User: Which surface of PTS sugar transporter subunit IIA from Lactiplantibacillus pentosus does this minibinder cover?

Target: MNYAELLRPDLVFTDLDVENRQDLYHLITTQLVRLDYVNVDFEEKLNRHEDESPTGISSNGMSIAIPHTYAAMESNPFICVAICKDSVDILQMGYNLPEPCRTFFFSNLPSSSEQLGFLQKLMSLMQDNQFAIELAKPNDPKVVFNYLYKKMK

Starting binder: MSKKGISSSSKKKKLDRPKKAADLYEQLEELQRKLAKMDPDDPKVIKLKKELRKLFIELLLNSSEEALDSIEKKIDKVKGEVEELEKQ

Backbone model:
């Protein structure tokens, strides 16, 4: 699947000022509802998934989270990027311990296979040290969008 | 001279690696949910959670046929250990 086609210019948020996961998920899902990408139950479904099956992953010195739901939403597929001003603690896949995380890839993909494929794509990108360096820069959303669009082709 | 449209059927027998990888991922998530309900201070539970983290990372890094076969065997072993803990 070409994940670059799911990245939306209006779904890249940078320099977000949030205190915790709940504030972040509420902020982002409010925008997703306003922009008609999801209905109002998306926040509850994201939080349920995160509580039961944490999405944080750390590899090659970079930590990200990939918030998603167990079943695809009945809306159009999308990828939404949120980069926080300060790190937010997020529990890690498998071990359920918190690690600081600034970069979140909210996603709604058409199938389990495509959702896993996206997670695998992100893990592959994380193996390049430049990926973490570029996403850590204080760039505006358009610069981040263009960079990620190129990387996800 | 060549018969165009011959036969994608010769490719039907290949492993559907994306589907297998997604199935293994869902199995890891189920095991994680089971372990999350157990005593978080039990050394056996802690050990299995660490093994699951390694398997999640392995699955996300490499879904070659050989990697998927290896990961599947490790998942089966973890399943057996979780089932033993569930009996207790």
């Amino acid at each position: 699947m070409n994940y670059a086609e799911l990245l939306r210019p209006d779904l890249v948020f940078t320099d977000l000022d949030v205190e915790n996961r709940q504030d972040l998920y509420h902020l982002i899902t409010t925008q997703l509802v306003r922009l008609d990408y999801v209905n109002v139950d998306f926040e509850e479904k994201l939080n349920r998934h995160e509580d039961e099956s944490p999405t944080g992953i750390s590899s090659n010195g970079m930590s990200i989270a990939i918030p998603h739901t167990y079943a695809a939403m009945e809306s159009n597929p999308f990828i939404c990027v949120a980069i926080c001003k300060d790190s937010v603690d997020i529990l890690q896949m498998g071990y359920n311990l918190p690690e600081p995380c600034r970069t979140f890839f909210f996603s709604n993909l058409p199938s389990s296979s495509e959702q896993l494929g996206f997670l695998q794509k992100l893990m592959s990108l994380m193996q390049d040290n430049q990926f973490a360096i570029e996403l850590a820069k204080p760039n505006d959303p358009k610069v981040v969008f263009n960079y990620l669009y190129k990387k996800m082709k | 001279m060549s018969k165009k449209g011959i036969s994608s059927s010769s490719k039907k027998k290949k492993l559907d690696r994306p589907k297998k990888a997604a199935d293994l991922y869902e199995q890891l998530e189920e095991l994680q949910r089971k372990l999350a309900k157990m005593d978080p201070d039990d050394p056996k539970v802690i050990k299995l959670k660490k093994e699951l983290r390694k398997l999640f990372i392995e699955l996300l890094l490499n879904s070659s046929e050989e990697a998927l076969d290896s990961i599947e065997k490790k998942i089966d072993k973890v399943k057996g250990e979780v089932e033993e803990l569930e009996k207790q």

Model: Two binder helices cover a largely hydrophobic patch (target I57, L116, L119, M123), the M93–G94–Y95 loop and a polar rim including H49 and S112. Every structure and binding effect here, however plausible, is computed rather than measured. The starting binder is our first reference.

User: Binder I46 and K49 rest on target Y95, and L60 on target I57, L119 and M123. Are I to L at position 46, K to E at 49 and L to E at 60 expected to increase affinity?

Model: No; a large decrease is expected, and no reliable pose emerges. Burying a charge in the hydrophobic patch is a plausible cause.

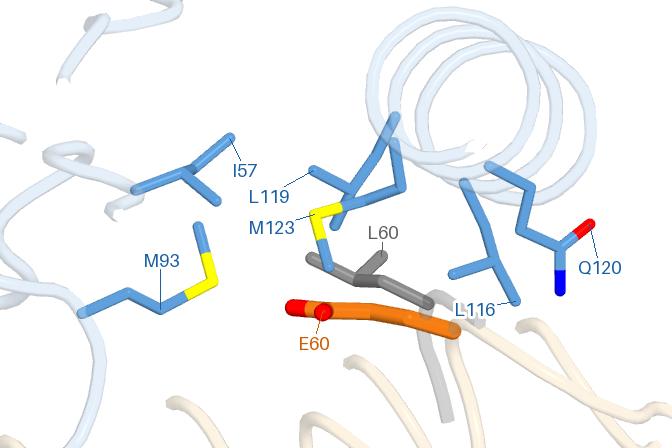
L to E at 60 near target I57, L119 and M123, with old side chains gray, new ones orange and target residues blue. Dashes in these pictures mark polar contacts in a single prediction; some don't hold up in repeat predictions, and the text doesn't count them.

User: Binder L52 grazes target G94, R53 lies against Y95, and L61 against M123 and Q127. Keep, cut or indifferent: L to Q at 52, R to T at 53 and L to M at 61?

Model: Cut; predicted binding worsens sharply. Without a dependable pose, the cause stays unclear.

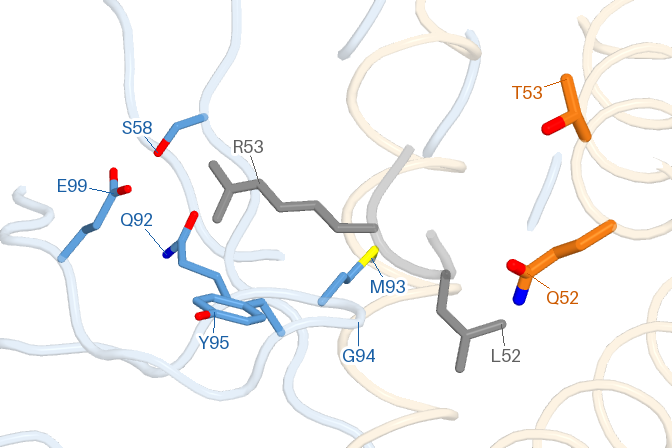
R to T at 53 and L to Q at 52, overlaid on the earlier pose, near target M93, G94 and Y95.

User: Binder P18 brushes target S113, and E26 hydrogen-bonds to S112. Would P to E at 18 and E to D at 26 be worth keeping?

Model: Not especially; predicted binding barely changes. E18 still brushes S113, while the shorter D26 loses steady contact, suggesting that hydrogen bond is dispensable.

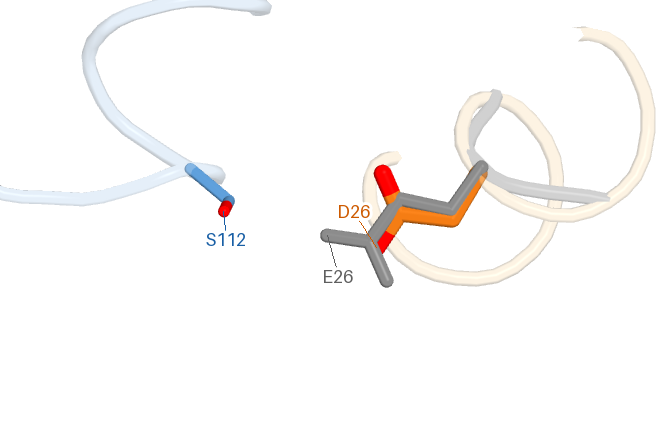
E to D at 26 beside target S112.

User: Binder K50 and R53 both lean on target Y95. Should K to L at 50 and R to H at 53 raise affinity?

Model: No change is expected. Both retain Y95, and H53 adds G94 contact and a hydrogen bond to M93's backbone. Neither long, positive side chain seems essential.

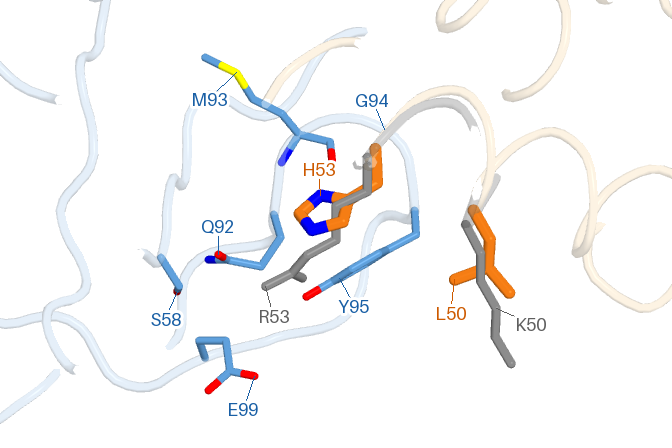
R to H at 53 and K to L at 50 near target M93, G94 and Y95.

User: Binder P18 skims target S113, and Q32 hydrogen-bonds to G94's backbone. Your call on P to T at 18 and Q to I at 32?

Model: Cut; modelled binding falls steeply. I32 meets target S53 instead, and binder Y25 gains contacts while A22, R33 and K49 lose some. Isoleucine's inability to hydrogen-bond through its side chain may contribute.

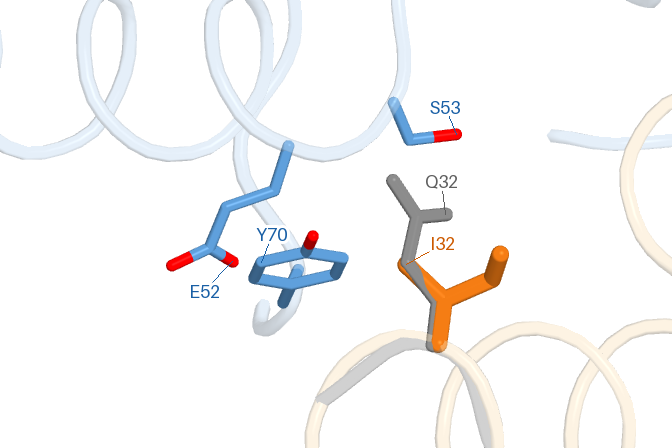
Q to I at 32 near target E52, S53 and Y70, with the old binder overlaid on the new pose.

User: Binder A22 sits against target S112 and S113, and L61 against M123 and Q127. Are A to F at 22 and L to D at 61 worth adopting?

Model: No, predicted binding declines. F22 keeps both serines, but D61 only grazes M123, probably giving up useful hydrophobic packing.

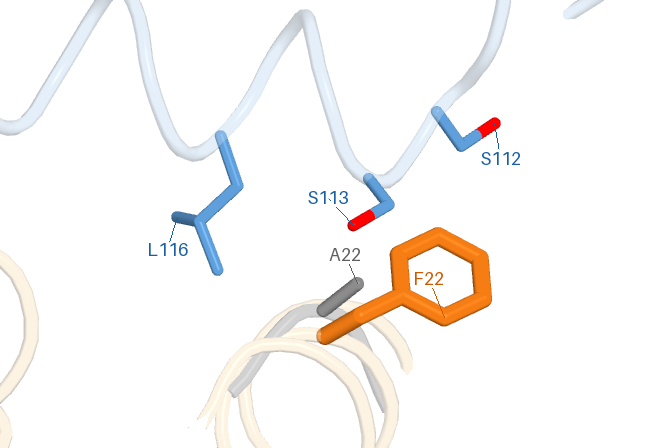
A to F at 22 near target S112, S113 and L116.

User: Binder R53 lies on target Y95, and binder I57 hardly reaches target I57. Do you expect R to G at 53 and I to N at 57 to increase affinity?

Model: Yes, an increase is expected, making this the reference. Both new residues touch the target only lightly, but binder L52 settles on G94 and K54 gains a backbone hydrogen bond with Y95, while K50 loses Y95. Removing bulk may let the loop approach.

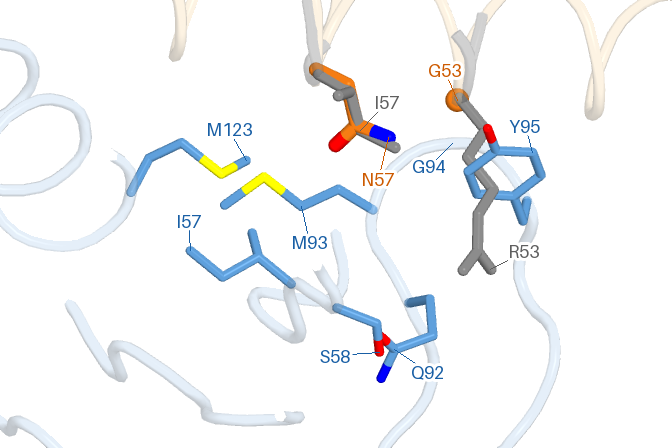
R to G at 53 and I to N at 57 near target S58, G94, Y95 and M123.

User: Binder E29 hydrogen-bonds to target H49 and touches S53, L52 contacts G94, and K54 has that backbone bond. Keep or cut E to Y at 29, L to Q at 52 and K to M at 54?

Model: Cut; predicted binding is much weaker. Q52 and M54 preserve their contacts, but Y29 touches H49 without hydrogen-bonding. Binder Y25 loses M93 and Q32 loses P54, so the bulky ring may disturb the fit.

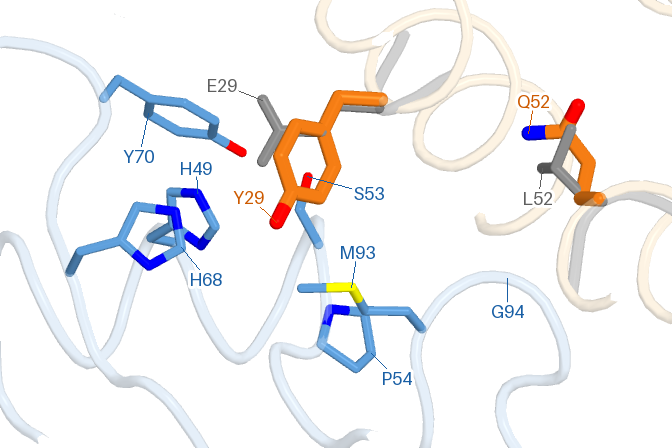
E to Y at 29 and L to Q at 52 near target H49, S53 and G94.

User: Binder E29 bonds to target H49, G53 skims the Y95 loop, and L60 fills the hydrophobic patch. Would E to P at 29, G to L at 53 and L to I at 60 be worth having?

Model: No, computed binding drops heavily, with no trustworthy pose. Proline could distort the helix, leucine crowd the loop, or isoleucine fit the patch poorly.

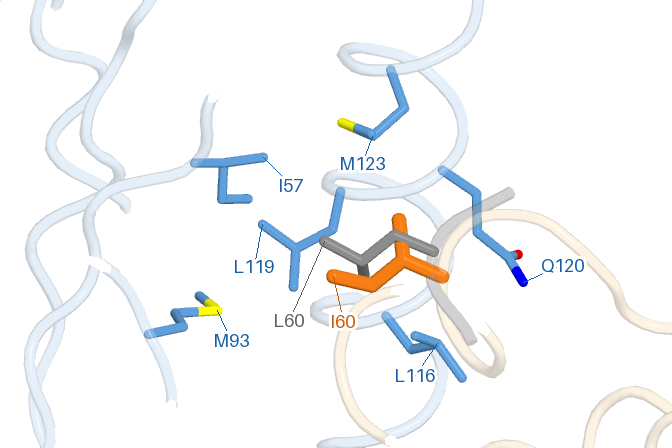
L to I at 60 near target I57, L119 and M123.

User: Binder A22 touches target S112, K54 has its backbone bond with Y95, and F56 covers M93 and G94. Should A to T at 22, K to D at 54 and F to Y at 56 increase affinity?

Model: Yes, a gain is expected, and this becomes the reference. T22 reaches both serines and Y56 retains its partners. D54 adds packing and another hydrogen bond to target Y95, which binder N57 now bonds to as well. That polar network may help, though no change is tested alone.

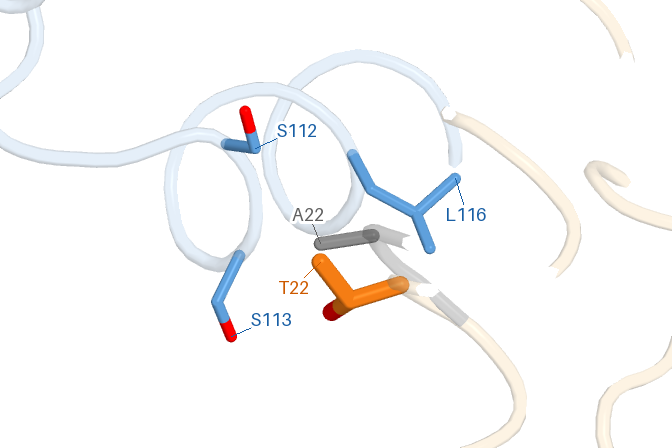
A to T at 22 near target S112, S113 and L116.

User: Binder K50 is back on target Y95, L52 meets G94, and Y56 covers M93 and G94. Your verdict on K to Y at 50, L to Q at 52 and Y to V at 56?

Model: Cut; predicted binding worsens. Y50 adds target L97 and Q52 retains G94, but V56 reaches only M93. A flat ring probably covers the glycine better.

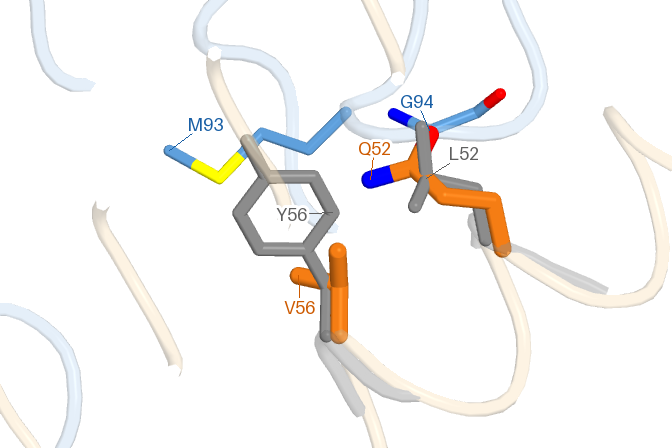
Y to V at 56 and L to Q at 52 near target M93 and G94.

User: Binder A21 grazes target L116, and K50 rests on Y95. Are A to R at 21 and K to H at 50 worth keeping?

Model: No, modelled binding declines. H50 retains Y95, and R21 contacts L116 and hydrogen-bonds to Q120, but binder L59 loses L116. Arginine may displace better hydrophobic packing.

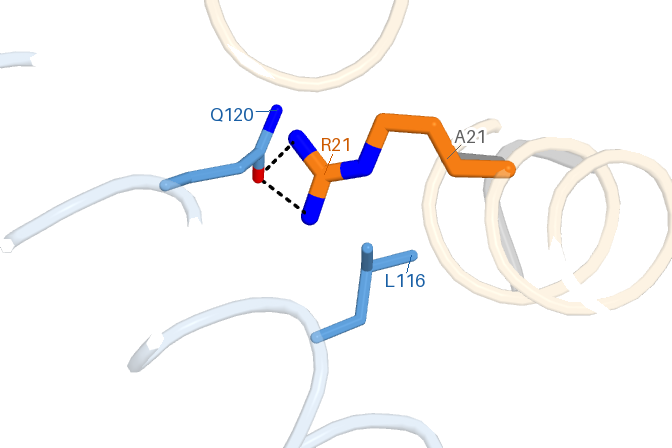
A to R at 21 near target L116 and Q120.

User: Binder P18 now lacks steady contact, while K50 touches target Y95. Are P to V at 18 and K to R at 50 expected to strengthen binding?

Model: No; it should stay about level. V18 just brushes S113, and R50 probably does lysine's job against Y95.

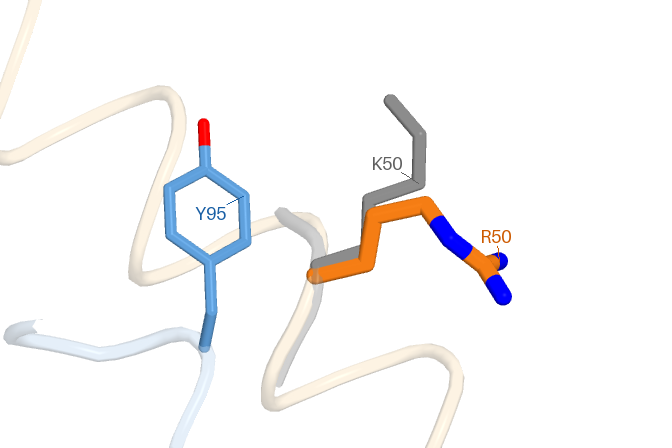
K to R at 50 beside target Y95.

User: Binder L52 meets target G94, L59 touches L116, and both L59's backbone and S63 hydrogen-bond to Q120. Your call on L to Y at 52, L to M at 59 and S to A at 63?

Model: Cut; predicted binding worsens greatly. Y52 retains G94 and M59 the backbone bond, but M59 loses L116, and A63 lacks the hydroxyl for Q120. Both losses plausibly matter.

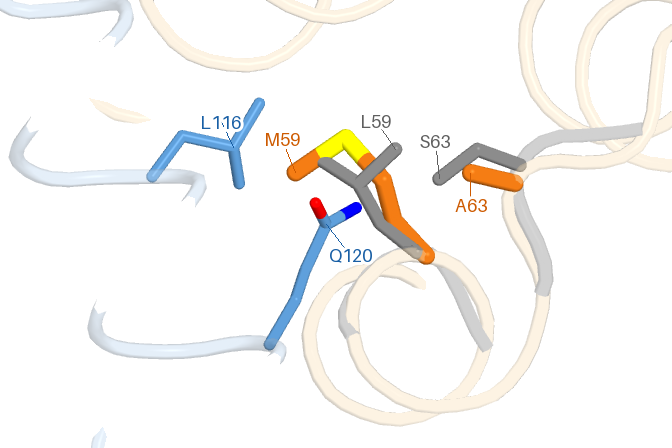
L to M at 59 and S to A at 63 near target L116 and Q120.

User: Binder E26 bonds to target S112, Q32 now rests on target S53 and P54, and G53 skims the loop. Would E to D at 26, Q to M at 32 and G to R at 53 be worth adopting?

Model: No, computed binding declines sharply. D26 keeps its bond, M32 trades P54 for M93, and R53 meets M93. Binder L52 loses G94 and D54 loses both hydrogen bonds to Y95, suggesting arginine pushes the loop away.

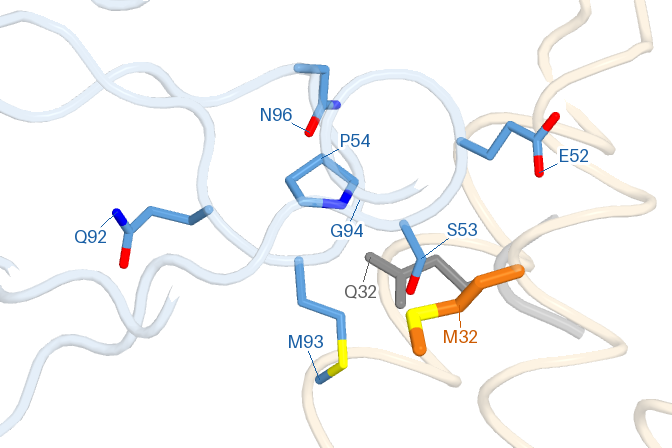
Q to M at 32 near target S53, P54 and M93.

User: Which design is best, and what does this target want?

Model: The round ten design, carrying T22, G53, D54, Y56 and N57, is predicted to bind best, with a confidently modelled interface: MSKKGISSSSKKKKLDRPKKATDLYEQLEELQRKLAKMDPDDPKVIKLKKELGDLYNELLLNSSEEALDSIEKKIDKVKGEVEELEKQ

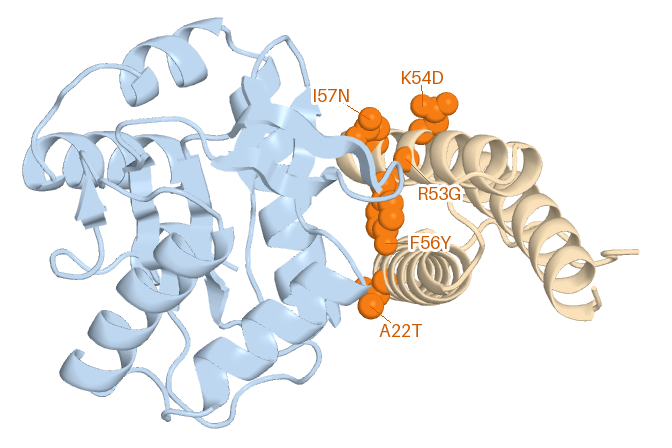
The final complex, with the target pale blue, the binder pale orange and side chains differing from the start as orange spheres.

The predictions favor binder leucines at 59, 60 and 61, alongside Y25, over the hydrophobic patch, with S63 bonding to target Q120. Around the target's M93–Y95 loop, they favor binder L52, a tiny residue at 53, an aromatic at 56, and polar D54 and N57 to bond with Y95. At the rim, they favor retaining binder E29 and Q32, with a small residue at 22, while 18, 26 and 50 tolerate some variation.

They disfavor charges at binder positions 60 and 61, bulk at 21 or 53, and proline at 29. Since every round combines changes, these preferences remain inferences.